A helix-borne glutamate stands out on the target, 2-aminomuconate deaminase from Actinomycetes, where it meets both side chains and backbone of the second binding loop (CDR2) of a 119-residue nanobody. All structures and outcomes here are computed, and no experiment supports them.

Target sequence: MSKRWNPGTVAGPVGRYSHLAQIPADHELVVVAGQIGARPDGTLAGPDAEAQTREALANIERLLAAAGAGPEHLVKVFSMVAGTEHLAGFRAASGDVLSRWFPESDWPPQSLIVVSALAKPELAVEIEAMAAVPR

Starting binder: EVQLVESGGGLVQPGGSLRLSCAASGFEFDDYAMSWVRQAPGKGLEWVATISALSRYIDYVDSVKGRFTISRDNAKKSLYLQMNSLRAEDTAVYYCAKPSIRRGDFASRGQGTLVTVSS

Predicted structure:
Amino acid sequence: MSKRWNPGTVAGPVGRYSHLAQIPADHELVVVAGQIGARPDGTLAGPDAEAQTREALANIERLLAAAGAGPEHLVKVFSMVAGTEHLAGFRAASGDVLSRWFPESDWPPQSLIVVSALAKPELAVEIEAMAAVPR
Amino acid sequence: EVQLVESGGGLVQPGGSLRLSCAASGFEFDDYAMSWVRQAPGKGLEWVATISALSRYIDYVDSVKGRFTISRDNAKKSLYLQMNSLRAEDTAVYYCAKPSIRRGDFASRGQGTLVTVSS
């Protein structure tokens, strides 16, 4: 299982992330393509960032399961939010899901950026990830 | 060597309950998601339930949701399936399965344990 930790040489985390995650030598890196808030049938989960973030994270969960893994195998999450007006909905959904995924507060490293747009105007969020999965 | 040993099967009436166990050895059990799969007479393997390594993701096939509960005890290297409200269509050999990223979903499984639901 990948260890997460926060060296004291930089400021401590101010959110739900850790500074470092280890990829053990007996694990393989699995890269998860950016997920939008689309359901398995291709329909968008809703117009708002809360619905889209919840579905994007559910898609990551589904893809991890297809690789024989779970959220505990995540070593990096990278989130893109289309406009600052969507940050509140993104944070509400991601906070809820990450609290369920990491009940020991053992969060993977994360990045969050706000962009002017994603590939289509109706897309509020896109989330990619990396996982370390045992061989 | 990977070893998975299922137990707890038997004959039960419809509406009854059984608890299946799987003892695991020969690998880092705590690092792997684990699954229950079943094979009804004359049919192929059907996925039943999956639990991730630290129980942070759990899912079931629709036909057993609300009736079956998958769980694990990593200290005991054991996987469990609590089966309630059993139906005739639940009759099958139940297998504990370990995934392999290289070989696919049900790469390793035990001998199975037979569950028969009959009046």

That glutamate is the target's Glu72. Residues are numbered sequentially along each chain, not by an antibody scheme. Every edit is made in the binder, on the best design so far, and is judged against that design.

## Round 1: Arg56

Does Arg56→Ser strengthen the binder's modelled hold on the target?

Prediction: No, binding gets far weaker. In CDR2, Arg56 forms a salt bridge with target Asp106, hydrogen-bonds to the Trp101 backbone and lies against Glu72, Phe102 and Pro103. With serine, the binder cannot be placed reliably. The arginine's reach and charge probably outweigh any repulsion from nearby target Arg4.

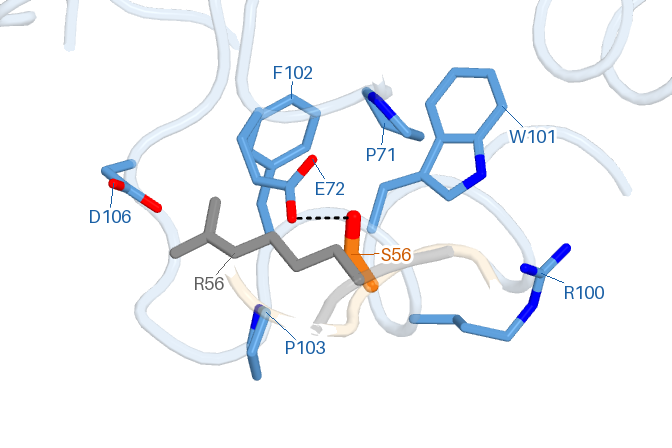
Arg56→Ser, with the old side chain gray, the new one orange and target residues, including Glu72, Trp101 and Asp106, blue. Dashes in these pictures mark polar contacts in a single prediction; some don't hold up in repeat predictions, and the text doesn't count them.

## Round 2: Ala33

Is Ala33→Thr expected to weaken or strengthen binding?

Prediction: It strengthens binding, and the edit is kept. In CDR1, alanine only grazes target Gly68, whereas threonine rests against it and hydrogen-bonds to its backbone. Glycine leaves its backbone accessible, which likely suits a short side chain bearing a hydroxyl. Binder Asp31 also gains packing with target Met1 and His27, as does binder Arg56 with target Pro71.

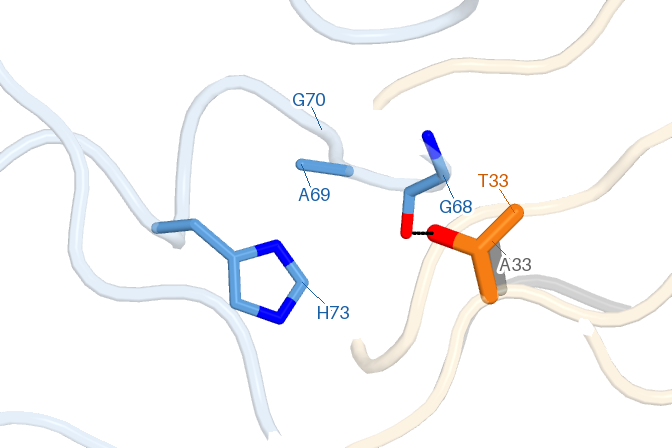
Ala33→Thr beside target Gly68, Ala69, Gly70 and His73.

## Round 3: Asp105

Is Asp105→Pro favourable or unfavourable for predicted binding?

Prediction: Favourable, so proline is carried forward. This CDR3 aspartate has no lasting target contact. Proline merely brushes target Ala66, and binder Arg56 loses its packing with target Pro71. The contacts do not explain the gain, though a stiffer loop or the removal of a charge might.

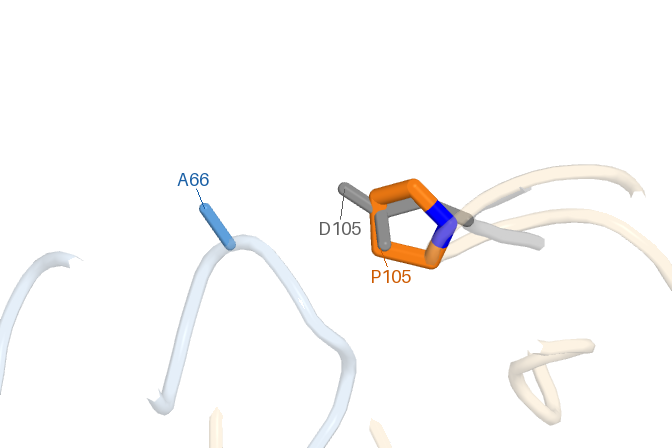
Asp105→Pro near target Ala66.

## Round 4: Ser52

Would the Ser52→Thr variant outcompete the best design so far?

Prediction: No, it would plausibly lose. Ser52 in CDR2 hydrogen-bonds to target Glu72. Threonine keeps that bond and adds contact with target Gly70, so nothing obvious is lost. Its extra methyl group may crowd a closely fitting spot.

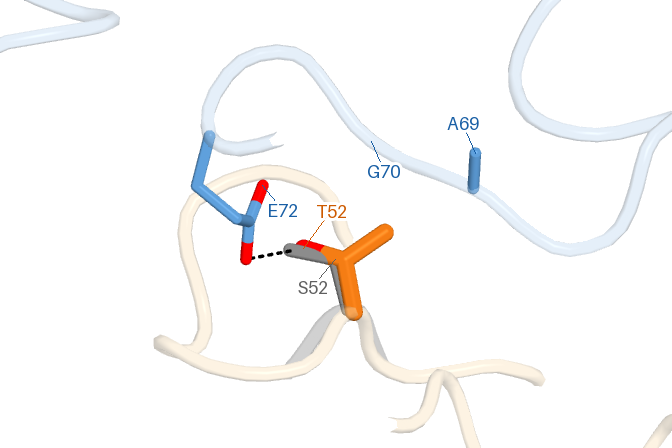
Ser52→Thr with target Ala69, Gly70 and Glu72.

## Round 5: Tyr57

Which way does computed affinity move with Tyr57→Gln?

Prediction: Sharply downward. The CDR2 tyrosine lies against the target's helical residues Glu61, Ala65 and Pro71. Glutamine still reaches Glu61 and Pro71 but loses Ala65. A flexible polar chain is probably a poor substitute for a broad ring over this partly nonpolar surface.

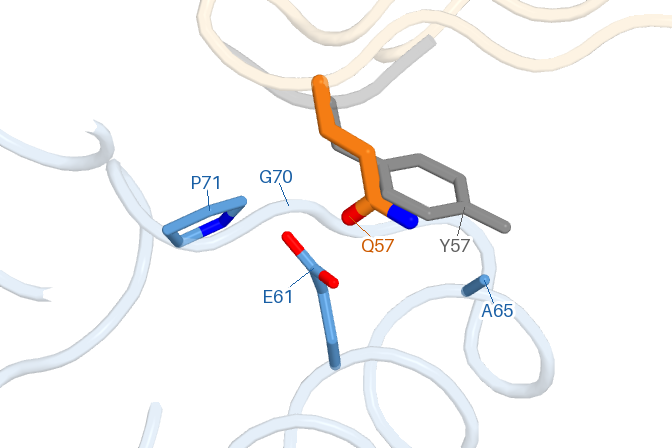
Tyr57→Gln facing target Glu61, Ala65 and Pro71.

## Round 6: Pro99

In what direction, if any, would Pro99→Phe move modelled binding?

Prediction: Upward, and the edit joins Thr33 and Pro105. In CDR3, proline contacts target Gly68, while phenylalanine covers Ala67 too, plausibly because these small residues leave room for a ring. Elsewhere, binder Ser100 gains a hydrogen bond to the backbone of target Arg135, binder Arg56 regains target Pro71, and binder Ile101 loses its packing with target Glu28.

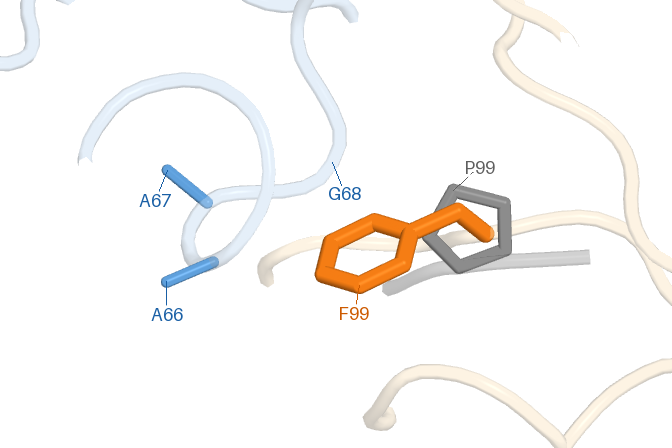
Pro99→Phe beside target Ala66, Ala67 and Gly68.

## Round 7: Arg56

Does Arg56→Leu tighten the binder's predicted grip?

Prediction: No, the grip gets much weaker. Leucine still touches target Glu72 and Pro103, but gives up Pro71, the Asp106 salt bridge and the hydrogen bond to the Trp101 backbone. Taken with the serine result, this suggests that the position needs arginine's long reach and charged tip.

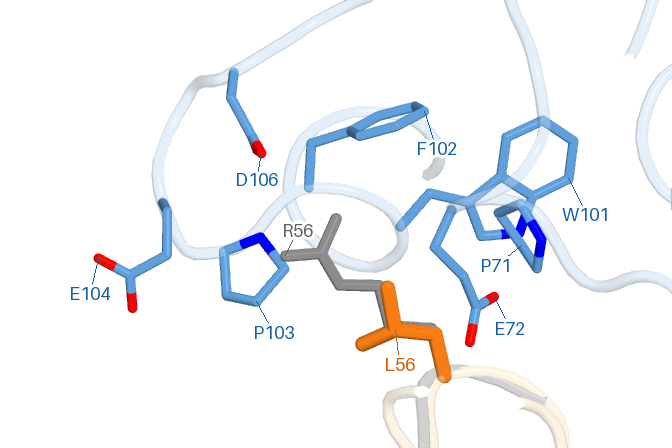
Arg56→Leu among target Glu72, Trp101, Pro103 and Asp106.

## Round 8: Ser55

Does Ser55→Gly weaken or strengthen computed binding?

Prediction: Neither; it holds about steady, so serine stays. This CDR2 serine makes only glancing contact with target Glu72, while glycine hydrogen-bonds to it through the backbone. Added loop flexibility may offset the new bond.

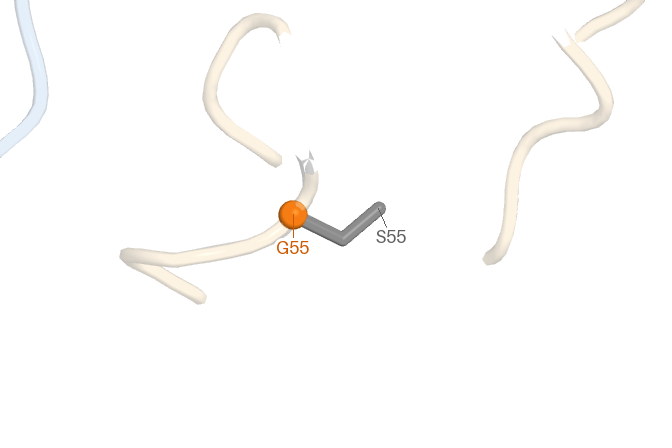
Ser55→Gly, with no target residue close enough to be drawn.

## Round 9: Tyr32

Is Tyr32→Leu favourable or unfavourable for modelled binding?

Prediction: Unfavourable. Both side chains at this CDR1 position rest on target Pro134, but with leucine, binder Ser100 loses its hydrogen bond to the backbone of target Arg135. Aromatic rings stack well on proline, and tyrosine may also help position CDR3.

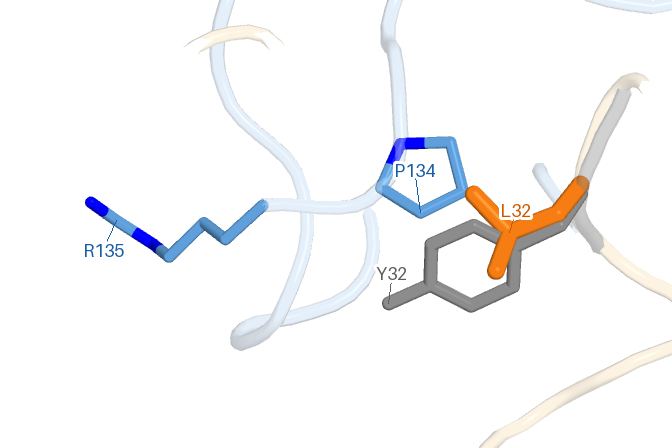
Tyr32→Leu next to target Pro134 and Arg135.

## Round 10: Tyr32

Would the Tyr32→Glu variant beat the best design so far in competition for the target?

Prediction: No, it would probably lose. Glutamate still touches target Pro134, but binder Asp31 no longer does, and the bond from binder Ser100 to target Arg135 is lost again. Since neither a nonpolar nor an acidic replacement matches tyrosine, the ring's shape seems to matter.

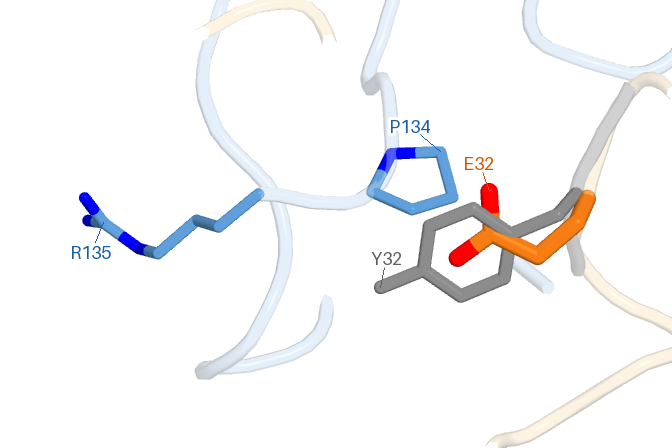
Tyr32→Glu next to target Pro134 and Arg135.

## Round 11: Ser52

Where does predicted affinity go with Ser52→Asn?

Prediction: Steeply downward. Serine hydrogen-bonds to target Glu72, but the asparagine variant yields no trustworthy arrangement to compare. An amide can donate hydrogen bonds too, so size or geometry is the likelier problem.

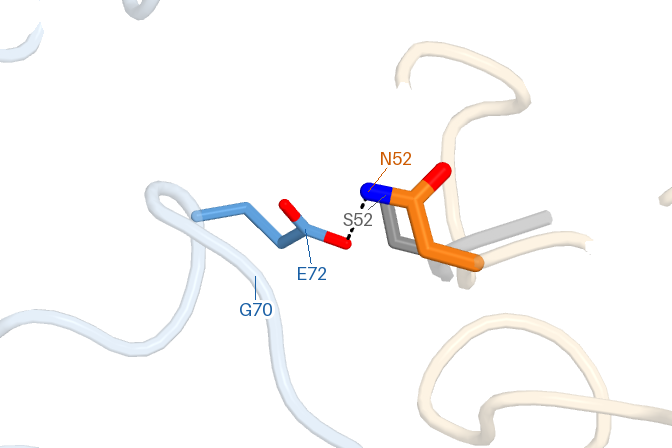
Ser52→Asn with target Gly70 and Glu72.

## Round 12: Ala53

In what direction, if any, would Ala53→Val shift computed binding?

Prediction: Downward, by a wide margin. Ala53 in CDR2 nestles against target Glu72 and bonds to it through the backbone. Valine keeps the bond but presses on target Met1 and His73 instead. Binder Asp31 loses its packing with target His27 and its backbone hydrogen bond to target His73, suggesting that the added bulk displaces CDR1.

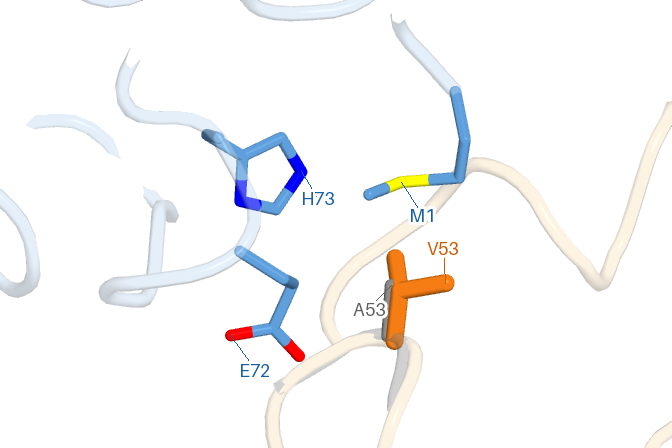
Ala53→Val among target Met1, Glu72 and His73.

## Round 13: Ala53

Is Ala53→Asn expected to strengthen the binder's hold?

Prediction: No, the hold gets far weaker. Asparagine preserves alanine's contacts with target Glu72, while binder Leu54 and Arg56 gain packing with target Met1 and Phe102, respectively. Yet binder Asp31 again loses its links to target His27 and His73, so polar bulk appears no more welcome than nonpolar bulk.

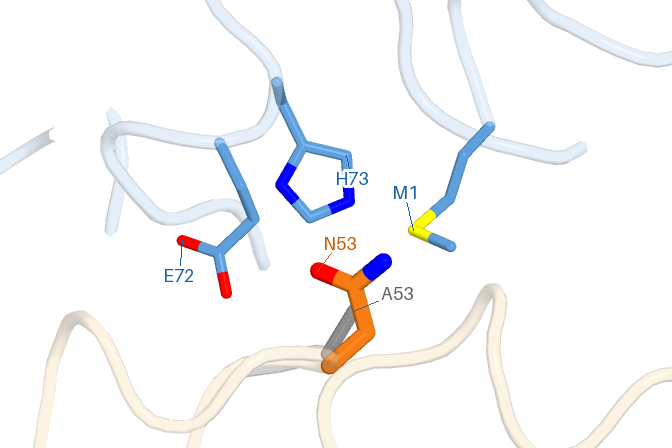
Ala53→Asn among target Met1, Glu72 and His73.

## Round 14: Ser100

Does Ser100→Asp weaken or strengthen modelled binding?

Prediction: Neither; it is roughly unchanged, and serine is retained. Aspartate at this CDR3 position gives up the hydrogen bond to the backbone of target Arg135 and finds no stable partner on the target. Binder Tyr32 now leans on that arginine, which may compensate, or the bond may simply contribute little.

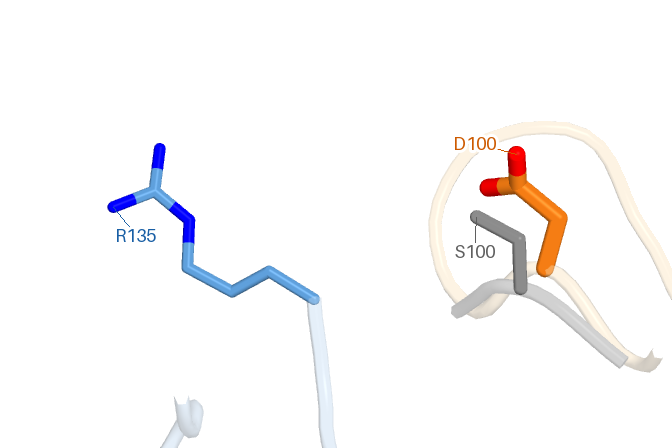
Ser100→Asp near target Arg135.

## Round 15: Ala53

Is Ala53→Leu favourable or unfavourable for computed binding?

Prediction: Strongly unfavourable. Leucine contacts target Met1, Glu72 and His73 but loses the backbone bond to Glu72, and binder Asp31 parts from target His27. New backbone bonds from binder Ser55 and Arg56 to target Glu72 do not make up the loss, nor does binder Leu54 touching target Met1. As with valine and asparagine, a larger side chain probably distorts the fit.

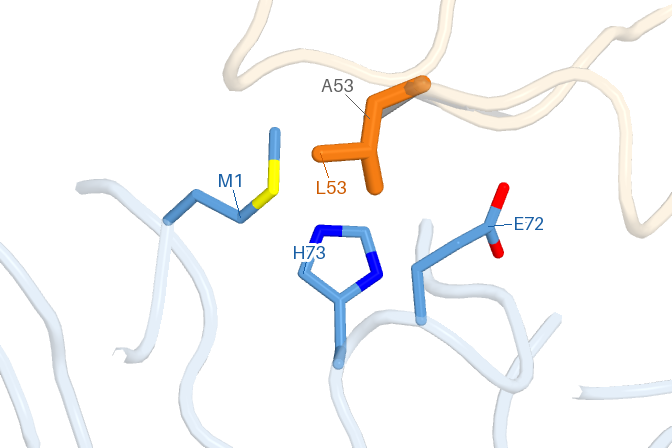
Ala53→Leu among target Met1, Glu72 and His73.

## Round 16: Ser52

Would the Ser52→Ile variant outcompete the best design so far?

Prediction: No, it would plausibly lose by a long way. Isoleucine lacks the hydroxyl that serine offers target Glu72, and no dependable binding geometry emerges. It branches like threonine and is larger, so it may combine crowding with a missing hydrogen bond.

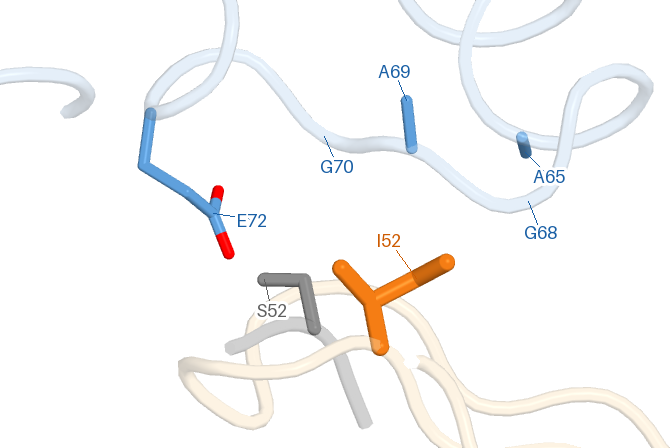
Ser52→Ile with target Ala65, Gly68, Gly70 and Glu72.

## Round 17: Ser52

Which way does expected affinity move with Ser52→Lys?

Prediction: Far downward. Lysine could in principle replace serine's hydrogen bond to target Glu72 with a salt bridge, but the modelled complex is too uncertain to assign contacts. Every replacement tried here is larger than serine and fares worse, which points to limited space.

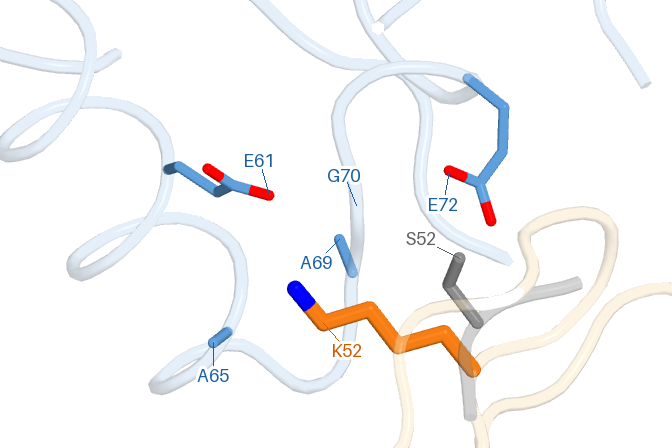
Ser52→Lys with target Glu61, Ala65, Gly70 and Glu72.

## What the target wants

The best design overall carries Ala33→Thr + Pro99→Phe + Asp105→Pro. It is predicted to bind far better than the starting binder, and its interface is modelled with confidence.

Final binder: EVQLVESGGGLVQPGGSLRLSCAASGFEFDDYTMSWVRQAPGKGLEWVATISALSRYIDYVDSVKGRFTISRDNAKKSLYLQMNSLRAEDTAVYYCAKFSIRRGPFASRGQGTLVTVSS

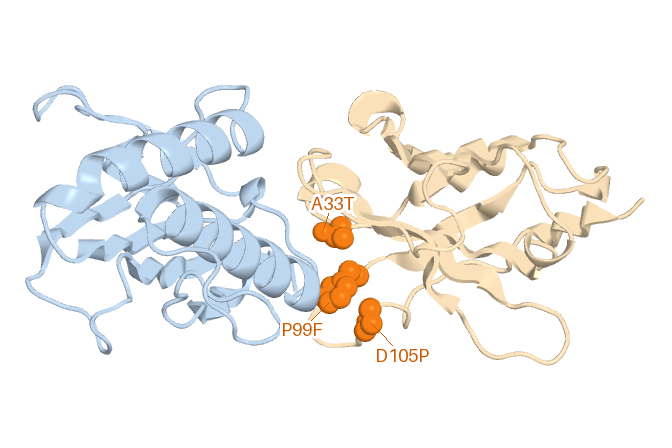
The final complex, with the target pale blue, the binder pale orange and the side chains that differ from the start as orange spheres.

The predictions favour a CDR2 fitted closely around target Glu72, with a small hydroxyl at binder Ser52, a minimal side chain at Ala53, and backbone hydrogen bonds from Ala53 and Leu54. The same loop needs the long, positive Arg56 to reach target Asp106 and the Trp101 backbone, and the aromatic Tyr57 to cover target Glu61 and Ala65.

Around that core, they favour rings at binder positions 32 and 99, against target Pro134 and the Ala67–Gly68 stretch respectively. They also favour threonine at binder position 33, bonding to the backbone of target Gly68, and proline at binder position 105, for reasons that remain unclear.

Binder positions 55 and 100 tolerate the edits tried, without predicted gain. The changes to avoid are added bulk at 52 or 53, removal of the arginine at 56, and loss of the ring at 32 or 57.